User: What surface does this minibinder cover on its target, a DUF2478 domain-containing protein from Bradyrhizobium?

Target: MSCPILAALVYNEQAYPDDILKEVVDRCRARGFRLAGVVQHRSREAGHRCDMLLEDLATGQQSSIFAGRGRGAKGCQLDQDAMLQVVSQIEQALKGNPKLLILNKFGKVEAEGAGMRDLIAKAAWMGIPAIVGVPVCNLHAWREFAGELSAELHDSRDVEGWLVRTVSGTPLEKAAMMDPPP

Starting binder: MMRPEPIRIRVRGQLFSVKIYPNSNGSHNVIAQDDGDLDGVPLFRVEKSDDLEYSIKRVIERYLQ

Backbone model:
């Protein structure tokens, strides 16, 4: 049976899978694949909970989409204009028919029907595979949204299997995983 | 990779290309696009019904408002 074109990389909130997503990016780029989407980077500086940056995978541009409130602030405040700019850049990259869309998180905004949700649908429409980080607390909302269009991946082995089937080749021939020379 | 062929559905005089993805419980996931415009209706789910096309049209009508 065909592999689902969408994939949730399911994670516990305390253990965001940044190493897995970085490896996906690195391996895809080593094979010359064009990518769309964003990956997140976090500072571990004390006192700042909202210092996440998104790196656009087509341009390399880094954007801050959360406003910090300084020390003692509770929660993060989404910068709506910054988010719209990030979404617009990803949408533009999708027009170039990339090999894969990577989104850092199906968060509360997406679970509520907004944010990057429409980008996922657009990728699926275009036949572009998409992998999205999905925290367990939003997995029910993801399943309502994506249904059986989505695989659910839990570790790097699941991700590798999905990538081979949806991005790099046919089910009868596995793409060789190559270690790039330093 | 298996991909459904789009079908054409007219809603309020506008033509949409629609891809329908069945789920095992009888519901369907649906992506609808205004022809030539990628800002069309996003991915949505339609519950099991006796008239799937009608159910899809009603969801698209809400997006057109």

Advisor: The binder lays its strands across the target's helical Ala121, Lys122, Ala124 and Trp125, and over a stretch from Glu144 to Leu149, where a helix runs into a loop. All structures and binding outcomes here are computed predictions, not measurements.

User: Each trial mutates the running best, initially this starting binder. What happens with N29L, P42F and L43V?

Advisor: The variant ranks lower and has no reliable pose. In the starting binder, Asn29 hydrogen-bonds to the backbone of target Phe145, Leu43 rests against target Ala121, Phe145 and Leu149, and Pro42 only grazes the target. Leucine's side chain cannot make that bond and valine has less reach, so either could contribute.

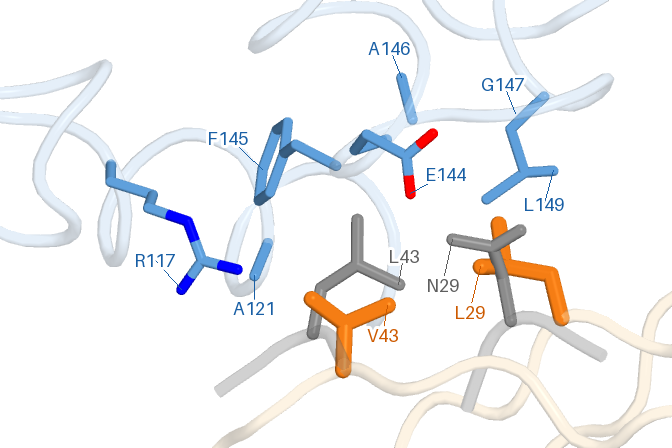
L43V and N29L near target Ala121, Phe145 and Leu149, with old side chains gray, new ones orange and target residues blue. Here and below, any dashes link polar atoms that lie close in one sampled model; some don't hold up in repeat predictions, and the text doesn't count them.

User: What about M2S with I31V?

Advisor: This pair also scores below the start, without a dependable pose. The binder's Met2 hardly meets the target, whereas its strand residue Ile31 packs against target Ala124 and Trp125. Trimming a methyl group may loosen that fit, though neither mutation is tested alone.

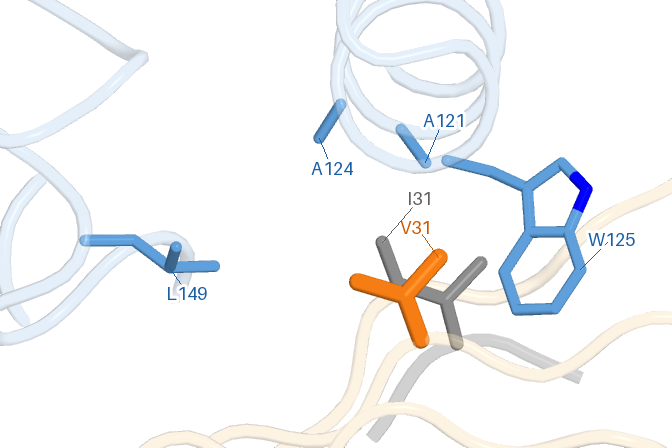
I31V beside target Ala121, Ala124, Trp125 and Leu149.

User: And N29R with Q33K?

Advisor: The design ranks higher and becomes the running best. Binder Arg29 bonds to the backbone of target Glu144 instead of Phe145, and lies against target Ala146 and Leu149. Arginine plausibly suits this helix end, where backbone carbonyls can accept hydrogen bonds. Binder Lys33 keeps glutamine's contact with target Trp125, and binder Val41 gains packing on target Ala121 and Lys122, so the credit cannot be assigned.

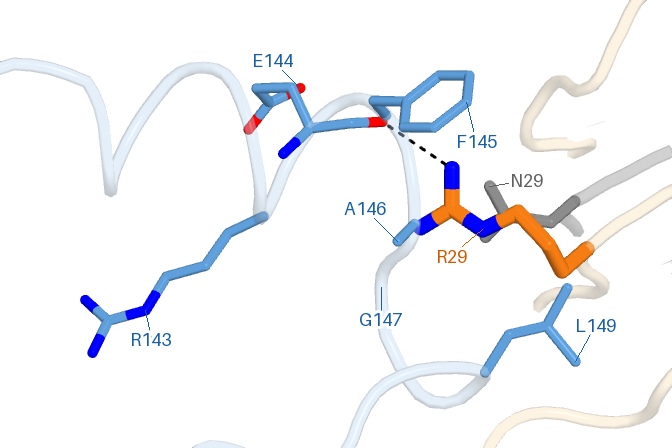
N29R alongside target residues Arg143 to Leu149.

User: How do Y21M and L38Y fare?

Advisor: They score below the running best, and the pose becomes uncertain. Binder Tyr21 lies on target Leu149, and flexible methionine may replace its flat ring poorly. Binder Leu38, in a loop, only brushes target Lys122 and Trp125, so its contacts explain little.

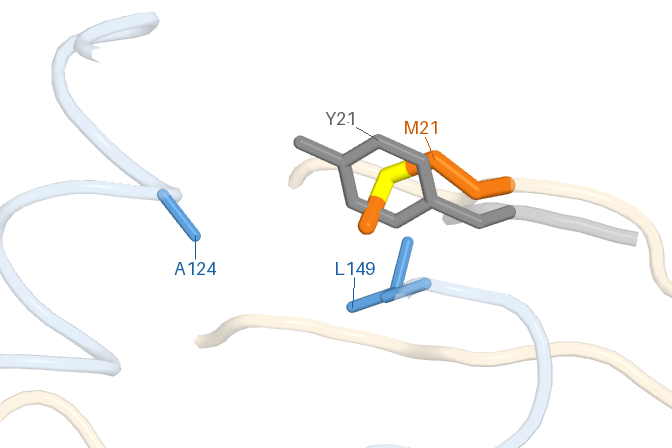
Y21M near target Ala124 and Leu149.

User: What do K19D and D39H do?

Advisor: The variant ranks far lower, with no trustworthy placement. Binder Lys19 packs against target Trp125 and bonds to its backbone; aspartate is shorter and cannot donate that bond. Binder Asp39 sits near the like-charged target Glu91 but forms a salt bridge with target Lys122, which histidine would give up. Both losses could matter.

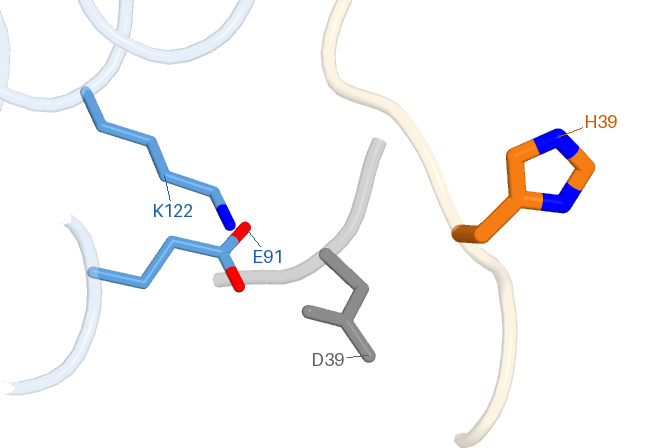
D39H near target Glu91 and Lys122, with the variant laid onto the earlier design's pose.

User: How about S24T and N25D?

Advisor: Together they rank higher and are carried forward. Like serine, binder Thr24 hydrogen-bonds to target Glu148 through both backbone and side chain, and it adds packing there. Keeping the hydroxyl while gaining a methyl group may explain the result. The neighbouring loop position 25 has no lasting target contact as either residue.

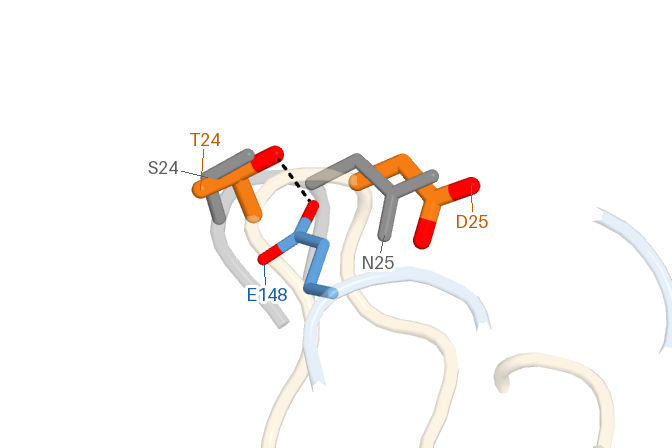
S24T and N25D near target Glu148.

User: What comes of S17N with Y54A?

Advisor: This design scores above the running best and replaces it. Binder Asn17 touches target Trp125 as serine does, and position 54, in the binder's helix, makes no steady contact either way. Binder Met1 gains contacts with target Ser2 and Thr166, but the mutated sites offer no clear explanation.

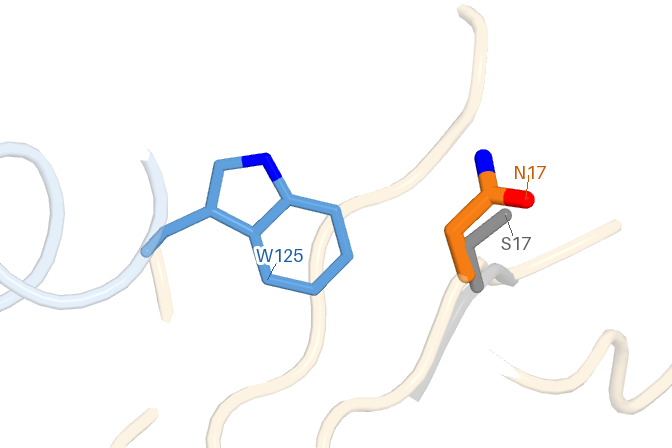
S17N beside target Trp125.

User: And N23Q with D34L?

Advisor: The pair ranks higher, and both are kept. In this running best, binder Asn23 merely packs against target Glu148; Gln23 also bonds to its backbone, perhaps thanks to its longer reach. Binder position 34 has no stable contact before or after. Elsewhere, binder Arg29 adds a bond to the backbone of target Arg143.

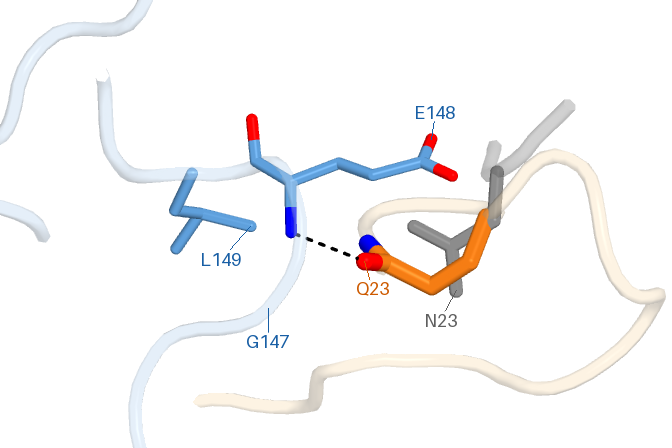
N23Q near target Gly147, Glu148 and Leu149.

User: What is the result of M1S and R29H?

Advisor: It ranks lower. Binder Ser1 loses methionine's packing against target Ile5 and Thr166. Binder His29 still bonds to the backbone of target Glu144 and Phe145, but trades Arg143 for Gly147. Since histidine remains well engaged, the lost hydrophobic contact at the binder's tip may be as responsible as the loss of arginine.

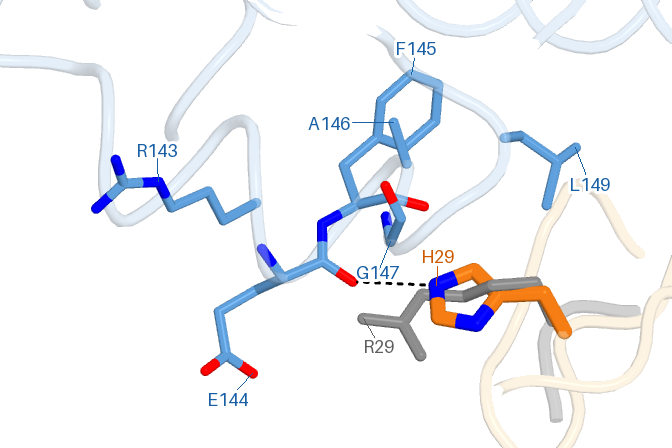
R29H alongside target residues Arg143 to Leu149.

User: What about R3Q and G40A?

Advisor: The variant ranks about level, so the running best stays. Binder Gln3 settles against target Gly127, which arginine only skims, while Ala40 lacks glycine's faint contact with target Asp118. Both positions appear peripheral.

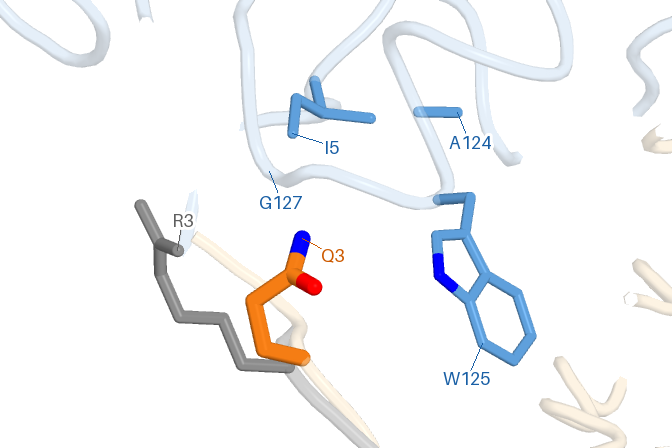
R3Q near target Ile5, Ala124, Trp125 and Gly127.

User: How does I31D with L43E turn out?

Advisor: It scores far below the running best and yields no convincing pose. Binder Ile31 covers target Ala124 and Trp125, and binder Leu43 covers target Ala121 and Phe145. Burying carboxylates against this nonpolar patch would strip them of water without supplying partners, a likely reason for the drop.

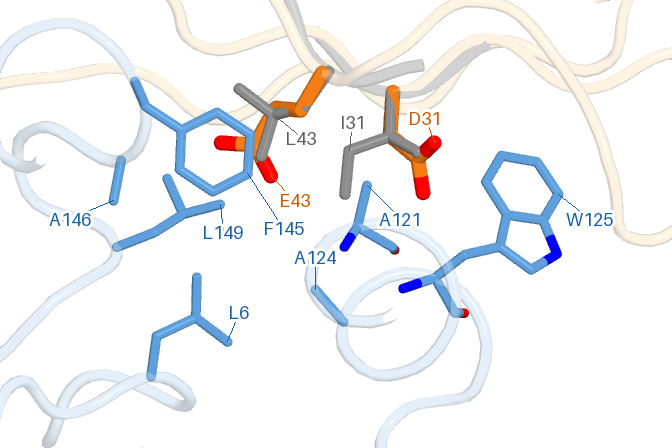
I31D and L43E near target Ala121, Ala124, Trp125 and Phe145, with the variant laid onto the earlier design's pose.

User: And Q23I with L38I?

Advisor: Again the variant ranks far lower, its placement unresolved. Isoleucine's side chain cannot reproduce the bond from binder Gln23 to the backbone of target Glu148. Binder Leu38 bonds to target Lys122 through its own backbone, which branching might disturb. The effects cannot be separated.

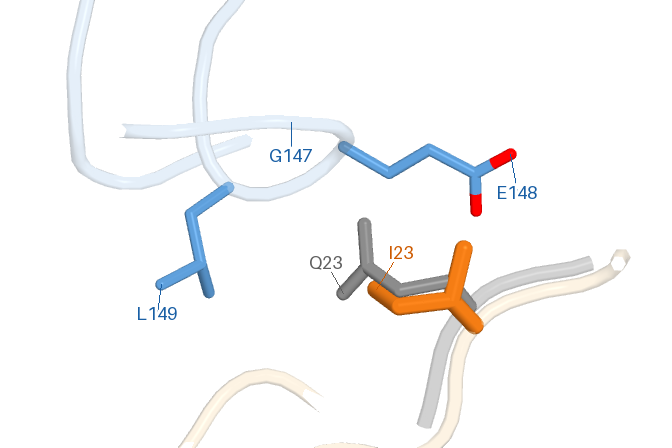
Q23I near target Gly147, Glu148 and Leu149.

User: What does P42F do by itself?

Advisor: It ranks higher and joins the running best. Binder Phe42 only grazes target Asp118 and Ala121, just like proline. Binder Met1 shifts from target Ile5 and Thr166 to Cys3 and Leu149, and binder Arg29 gains packing on target Gly147. The benefit may be indirect, since removing proline can regularize a strand. This also points to N29L or L43V as the problem in the first trial, although the background differs.

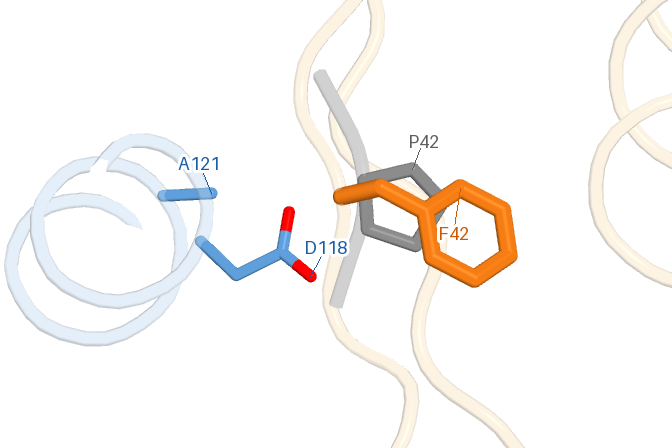
P42F near target Asp118 and Ala121.

User: What happens with P6L, G40V and V59G?

Advisor: The trio scores above the running best and is retained. Binder Leu6 gives up proline's contact with target Trp125, and none of the new residues steadily touches the target. Elsewhere, binder Met1, Met2 and Leu38 gain packing on target Ile5, Glu148 and Lys122, respectively. A shift in how the binder sits is possible, but the contacts identify no responsible mutation.

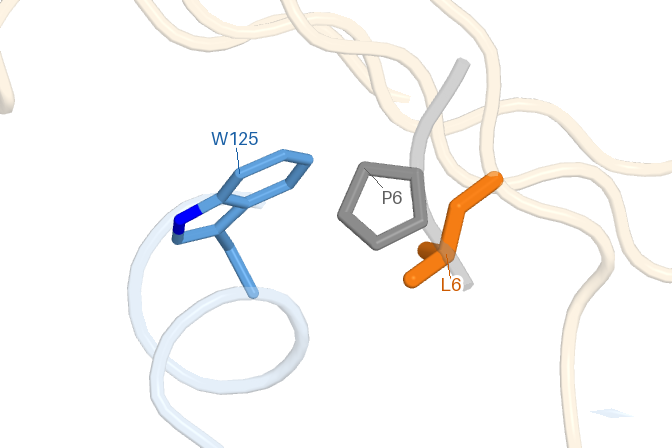
P6L near target Trp125.

User: And Q23I, F42H and L43I?

Advisor: They rank far lower. Binder Ile43 keeps leucine's partners, target Ala121, Phe145 and Leu149, and binder His42 loses only glancing contacts. Binder Ile23 still touches target Glu148 but lacks the backbone bond, and neighbouring Thr24 loses its whole hold on that glutamate. Both trials containing Q23I drop sharply, which suggests, without isolating it, that a polar side chain matters here.

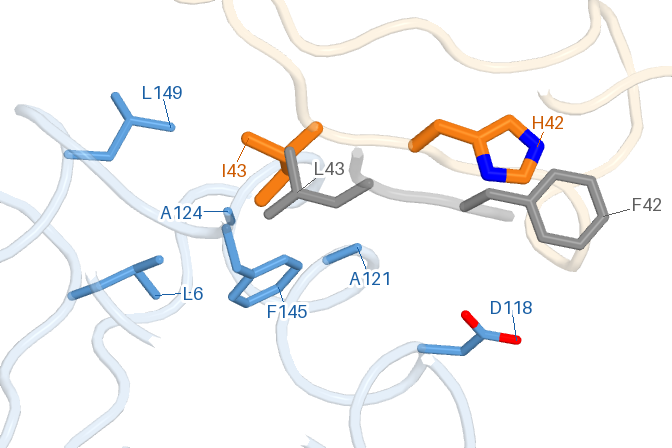
L43I and F42H near target Asp118, Ala121, Phe145 and Leu149.

User: Which design is best overall?

Advisor: The one reached by adding P6L, G40V and V59G. It also carries S17N, N23Q, S24T, N25D, N29R, Q33K, D34L, P42F and Y54A, ranks far higher than the start, and has a confidently predicted interface.

Final binder: MMRPELIRIRVRGQLFNVKIYPQTDGSHRVIAKLDGDLDVVFLFRVEKSDDLEASIKRGIERYLQ

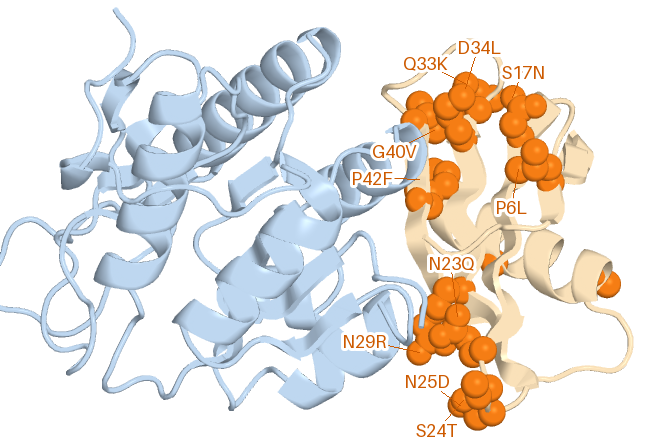
The whole final complex, with the target pale blue, the binder pale orange and side chains that differ from the start as orange spheres.

User: So what does this target want from a binder?

Advisor: The predictions favor a nonpolar centre bordered by hydrogen bonds. Binder Ile31, Leu43, Val41 and Tyr21 cover the patch formed by target Ala121, Ala124, Trp125, Phe145 and Leu149. The long side chains of binder Lys19 and Lys33 lie against target Trp125, with Lys19 also bonding to its backbone.

Along the border, they favor a hydrogen-bond donor, preferably arginine, at binder position 29 for the backbone of target Arg143 to Phe145, and glutamine at 23 with threonine at 24 for target Glu148. Binder Asp39 and Arg45 supply opposite charges for target Lys122 and Glu144. Phenylalanine is preferred over proline at binder position 42, despite little direct contact.

The changes to avoid, all inferred from combined mutations, are acidic residues at binder positions 19, 31 or 43, smaller side chains at 31 or 43, and nonpolar replacements at 23 or 29.